The target was the RNA recognition motif (RRM) domain of BRN1, an RNA-binding protein from Arabidopsis thaliana. The site lay across its β-strands and the neighboring loops.

Target sequence: VKLFVGQIPKHMSESQLLTLFQEFAVVDEVNIIKDKITRASRGCCFLLCPSREEADKLVNACHNKKTLPGANSLLQVKYADG

Starting design, an 80-residue minibinder: SNNSELAGLSSKERRRVIIRRIRRAIRRLEKYGGLPPAKMLRDILDSLDDEELQMALNFANSLVEDAIRQAEAAKAAKQG

Modelled complex:
């Protein structure tokens, strides 16, 4: 189950984001969306969760609930799978 | 599902339709007061491959649904 996350700080690494989100649920992988040329973070990432139950925990805890240090707006956390 | 509209299109045509749909969702977010997520989506479009664009479209549509539900709930609460 894959989630789309927006409004993450552009300076945070995939490992830092993984550690942060693992406070709320089991997360297998974080993949930051990066500019194709510069490879700079675009402030969004995908999360991979092992189940819908774990993904729901993240959505409920984080979507419109938190603003991470260095970000300008509340986290956006939604299903990416359709 | 809008996936039936995409059947039979070339990769370039499919990408174009998905981007158009994301831009429409962005305009709807702006209408319902979702300015930060609308800007975020505008800023990342150039960075997404075709698979990521489809996921971004699903994400954008979910945000629009939230915005509409919140607007309708606010109206109902005032009338209840």
């Amino acid at each position: 189950v894959k989630l789309f996350v927006g409004q993450i700080p552009k300076h945070m690494s995939e490992s830092q984001l993984l550690t942060l989100f693992q406070e709320f649920a089991v997360v297998d992988e974080v993949n930051i969306i990066k500019d194709k040329i510069t490879r700079a973070s675009r402030g969004c990432c995908f999360l991979l969760c092992p189940s819908r139950e774990e993904a729901d925990k993240l959505v409920n805890a984080c979507h419109n609930k938190k603003t991470l240090p260095g970000a300008n707006s509340l986290l956006q956390v939604k299903y990416a799978d359709g | 599902s809008n996936n039936s509209e995409l059947a039979g299109l070339s990769s370039k045509e499919r990408r174009r339709v998905i981007i158009r749909r994301i831009r429409r969702a962005i305009r709807r977010l702006e209408k319902y007061g979702g300015l930060p997520p609308a800007k975020m989506l505008r800023d990342i479009l150039d960075s997404l491959d075709d698979e990521e664009l489809q996921m971004a479209l699903n994400f954008a549509n979910s945000l629009v649904e939230d915005a509409i539900r919140q607007a309708e709930a606010a109206k109902a609460a005032k009338q209840g």

The target's strands presented the aromatic residues F4 and F46, along with C44, Q76 and the lysines K2 and K78. Its loops added residues including Q7, I33, R42, H63 and the stretch from A80 to G82. The binder met this surface mainly through helices 2 and 3, and every change below was made in the binder. All structures and outcomes were computed rather than measured, so each statement about binding is a prediction from a modeled interface.

## Variant 1: M55→H

M55, in binder helix 3, rested against target K2, F46 and A80. With M55→H, predicted binding was about the same, and the starting design was retained. Histidine kept those contacts and added a hydrogen bond to the backbone of target A80, which brought no evident net benefit.

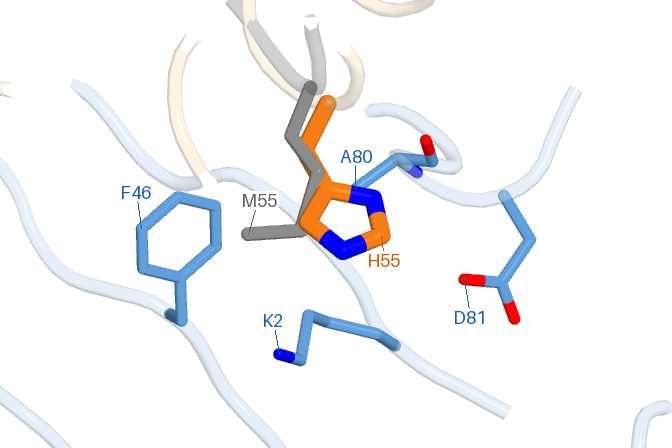
M55→H near target K2, F46, A80 and D81, with the old side chain in gray, the new one in orange and target residues in blue. Throughout, dashed lines are the polar contacts of just the one model drawn; the discussion ignores those that don't recur across predictions.

## Variant 2: S62→W

S62→W put a large aromatic group in place of a helix 3 serine that touched target K78. The change was computed to be unfavorable relative to the starting design. The variant could not be placed reliably on the target, so its contacts were uncertain. Tryptophan may have been too bulky for the space beside the lysine.

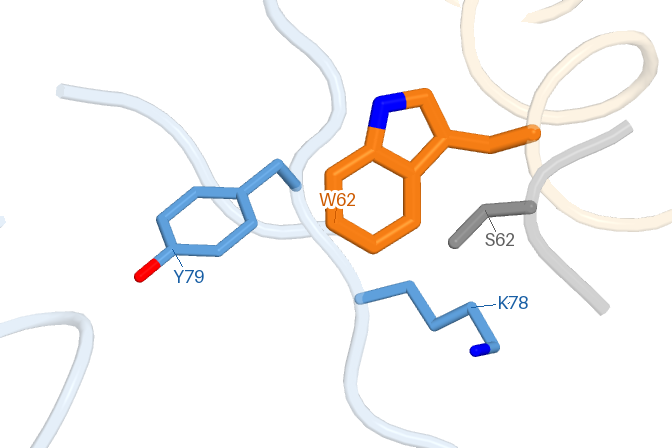
S62→W with target K78 and Y79.

## Variant 3: L29→K

Binder L29 sat in helix 1 and made no consistent contact with the target. L29→K was expected to hurt binding and was set aside. No dependable arrangement of the complex emerged. Interface contacts did not explain the result, though replacing a leucine with a charged residue could have disturbed the packing of the binder's own helices.

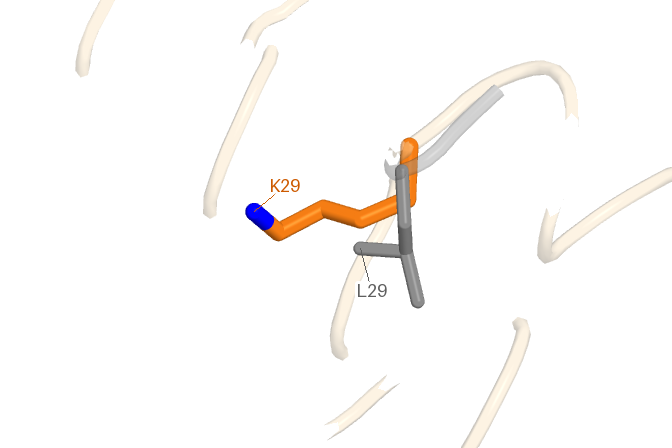
L29→K overlaid on the earlier design's pose, with no target residue near enough to draw.

## Variant 4: E52→L

E52, in helix 3, lay against the ring of target F46. Predicted binding was weaker with E52→L than for the starting design. Leucine still touched F46, and binder M55 gained a contact with target F4, so lost contacts did not account for the decline. The position may have been exposed enough to prefer a polar or acidic group despite its aromatic neighbor.

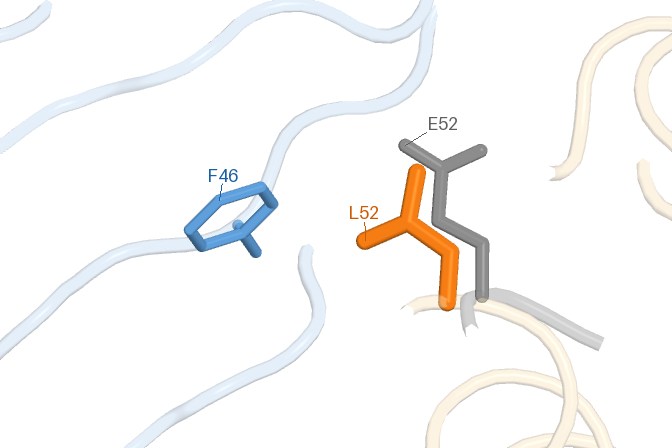
E52→L beside target F46.

## Variant 5: E52→D

E52→D shortened the same glutamate next to target F46 while preserving its charge. The change was computed to be roughly neutral, and the starting design stayed in place. Aspartate also reached F46. Together with the leucine result, this suggested that the carboxylate mattered more here than side-chain length.

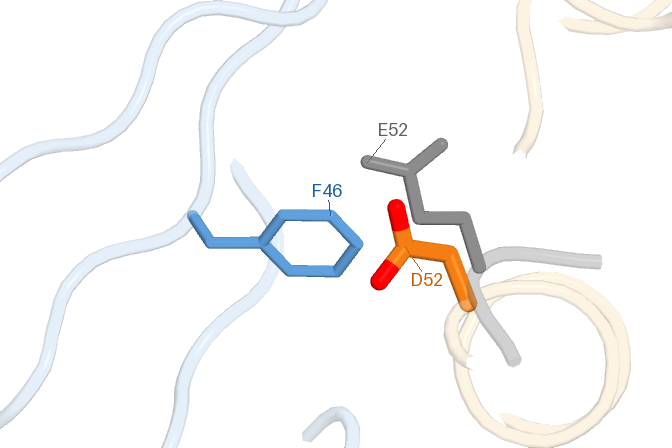
E52→D beside target F46.

## Variant 6: D46→P

D46, in binder helix 2, only grazed target K36. D46→P left predicted binding essentially unchanged and was not adopted. Proline had no lasting contact with the target. It often disrupts helices, but may have been tolerated because this position lay near the helix's end and contributed little to the interface.

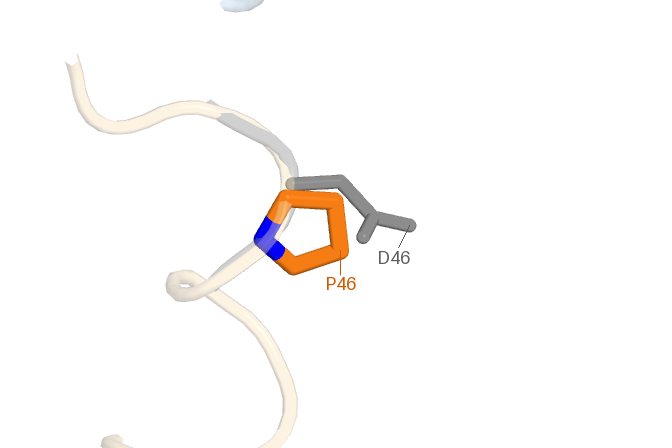
D46→P, with no target residue close enough to be shown.

## Variant 7: S62→A

S62→A removed the hydroxyl from the helix 3 serine adjoining target K78. This change was computed to be favorable, and the variant became the best design so far. Alanine maintained the contact with K78. Its methyl group probably suited the lysine's hydrocarbon stem and supported the helix, without demanding the room that tryptophan would need.

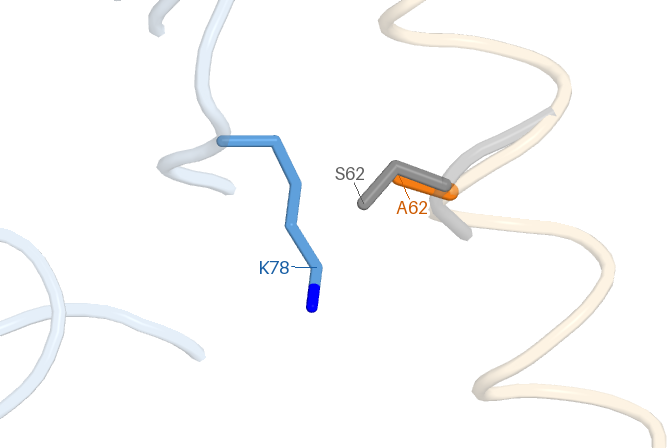
S62→A next to target K78.

## Variant 8: F59→R

Binder F59, in helix 3, nestled among target F4, Q76 and K78. When F59→R was made in the design carrying A62, predicted binding was much weaker. The modeling gave no trustworthy placement for the variant. Arginine likely sacrificed aromatic packing against F4 while bringing a positive charge close to K78.

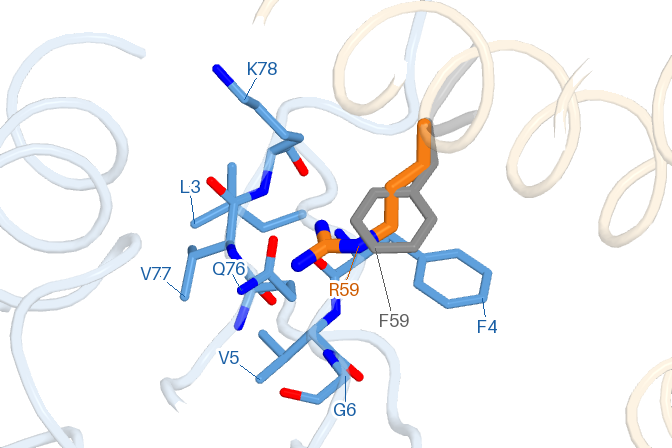
F59→R overlaid on the earlier design's pose, among target residues including F4, G6, Q76 and K78.

## Variant 9: F59→M

F59→M exchanged the ring that touched target F4, Q76 and K78 for a flexible nonpolar chain. It was expected to hurt binding greatly compared with the best design so far, so phenylalanine stayed. Again the bound arrangement was uncertain. Since an uncharged replacement also fared poorly, the flat, rigid shape of the ring appeared to matter beyond simple hydrophobicity.

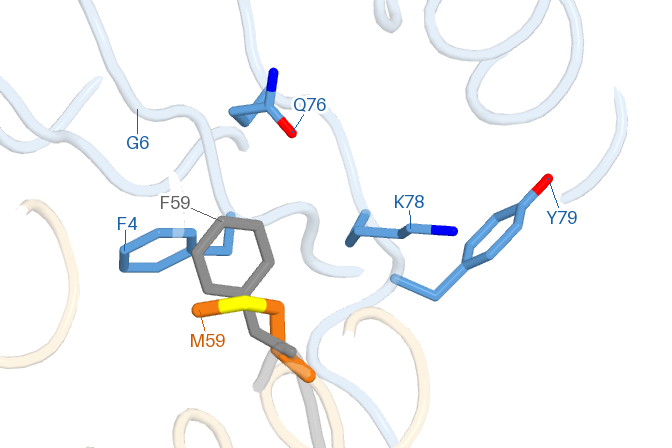
F59→M with target F4, G6, Q76, K78 and Y79.

## Variant 10: M55→E

M55→E introduced an acid into helix 3, where methionine contacted target K2, F46 and A80. Predicted binding was stronger, and E55 joined A62 in the best design so far. Glutamate preserved those contacts and formed a salt bridge with K2. A plausible reading was that its carbon chain supplied the packing while its polar tip suited the surroundings better than methionine had.

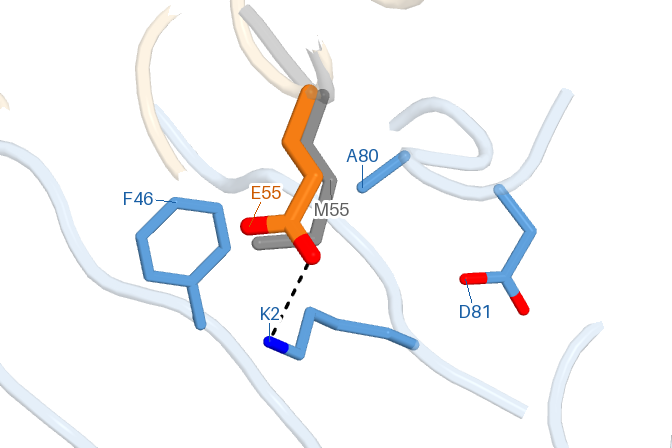
M55→E near target K2, F46, A80 and D81.

## Variant 11: E55→Q

Binder E55 paired with target K2 and also lay against F46 and A80; E55→Q removed its charge while keeping a similar shape. The change was expected neither to help nor to hurt appreciably, and E55 was kept. Glutamine lost the K2 interaction, still touched F46 and A80, and hydrogen-bonded to target D81. The salt bridge therefore seemed replaceable by another polar contact from a side chain of similar reach.

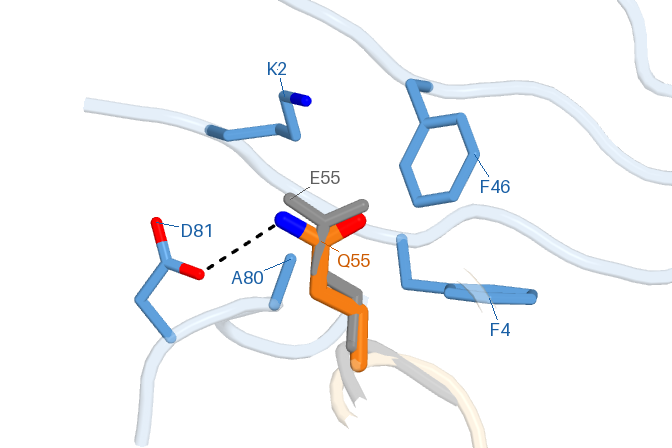
E55→Q with target K2, F4, F46, A80 and D81.

## Variant 12: L63→E

L63, in helix 3, leaned against target K78. L63→E was computed to be strongly unfavorable against the best design so far, and no reliable model of the complex was obtained. Although an acid can pair with lysine, this position probably needed to cover the nonpolar part of K78. A carboxylate there may have lost contact with water without reaching the lysine's charged tip.

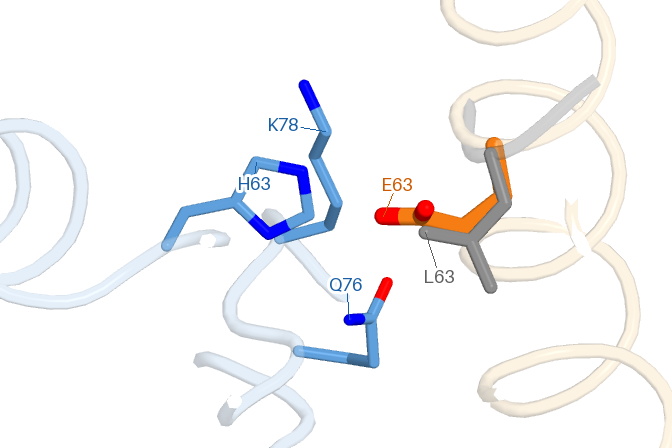
L63→E overlaid on the earlier design's pose, near target H63, Q76 and K78.

## Variant 13: E55→H

E55→H replaced the glutamate that touched target F46 and A80 and formed a salt bridge with K2. Predicted binding was weaker, so glutamate remained. Histidine touched the same residues without the salt bridge, and binder D46 no longer sat near the like-charged target D35. The result agreed with variant 1, where histidine had only matched methionine. Its stiff ring may have positioned polar atoms less well than glutamate or glutamine did.

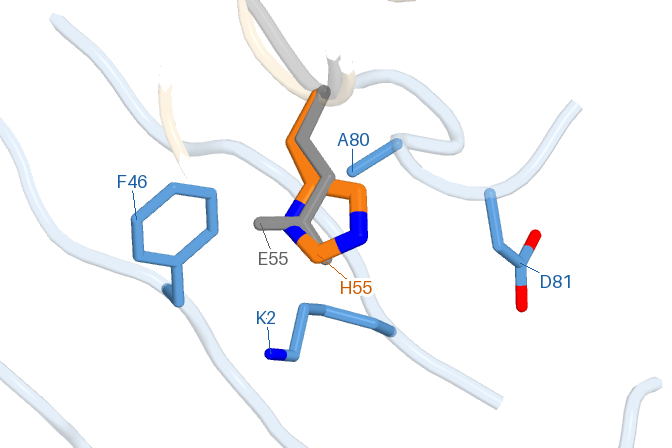
E55→H near target K2, F46, A80 and D81.

## Variant 14: D66→T

D66, farther along helix 3, made a hydrogen bond to target H63 and a salt bridge with target K78. D66→T made little difference to predicted binding and was not carried forward. Threonine traded those interactions for a hydrogen bond to K78, while binder N58 gained contact with target D81. These may have compensated, suggesting that a negative charge was not essential here.

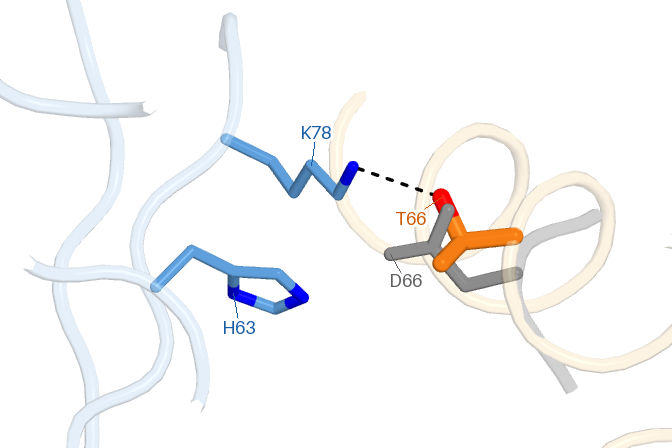
D66→T with target H63 and K78.

## Variant 15: N58→S

In the best design so far, N58 of helix 3 rested on target A80 and hydrogen-bonded to its backbone. N58→S was expected to hurt binding, and asparagine was retained. Serine bonded to the backbone of target D81 instead and lost the A80 contacts. The shorter side chain apparently could not provide both the packing and the hydrogen bond.

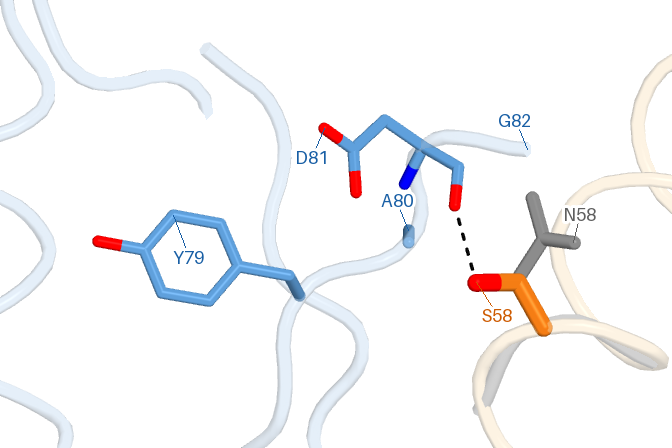
N58→S alongside target Y79, A80, D81 and G82.

## Variant 16: P37→Q

P37, in binder helix 2, touched target Q76 in the best design so far. P37→Q was expected to help binding and was adopted. Glutamine contacted the same residue with no new hydrogen bond, so the contacts offered no clear explanation. Releasing proline's backbone constraint may have let helix 2 settle better against the target.

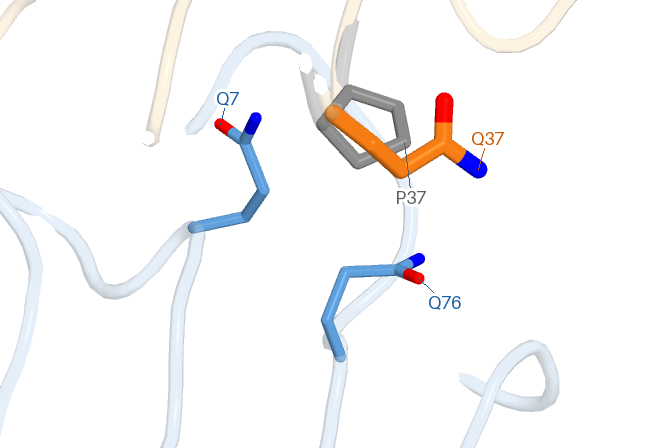
P37→Q near target Q7 and Q76.

## The final design

The best design overall combined P37→Q, M55→E and S62→A. Its predicted binding was much stronger than that of the starting design, and its interface was modeled with confidence.

Final sequence: SNNSELAGLSSKERRRVIIRRIRRAIRRLEKYGGLPQAKMLRDILDSLDDEELQEALNFANALVEDAIRQAEAAKAAKQG

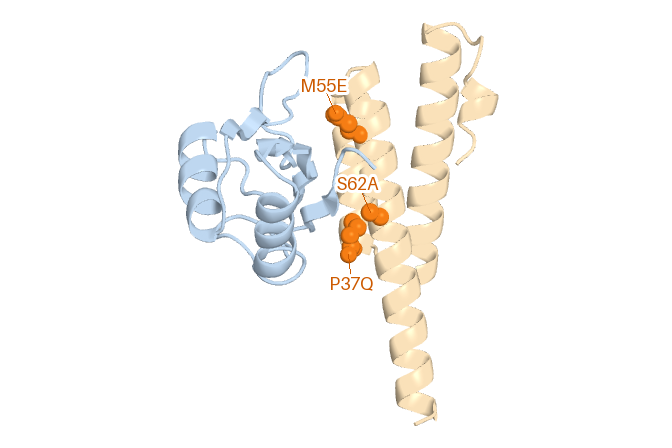
The final complex, with the target in pale blue, the binder in pale orange and side chains that differ from the start as orange spheres.

## What this target wants from a binder

The predictions favored a nonpolar center on binder helix 3: aromatic F59 against target F4, Q76 and K78, L63 against Q76 and K78, and a small alanine at 62 beside K78. Helix 2 extended this surface, with M40 on target G6, Q7, C44 and Q76, and I44 on target F4 and C44, though neither was varied. At binder position 37, glutamine was preferred to proline.

Around that center, the predictions favored polar side chains: glutamate or aspartate at binder position 52 beside target F46, glutamate or glutamine at 55 reaching target K2 or D81, and asparagine at 58 bonding to the backbone of target A80. Position 66 accepted either aspartate or threonine as a partner for target K78.

The binder changes most strongly disfavored were replacing the ring at 59 with arginine or methionine and putting an acid at 63. The predictions also argued against tryptophan at 62, leucine at 52, serine at 58, histidine in place of glutamate at 55, and lysine at 29, even though that last position had no consistent contact with the target.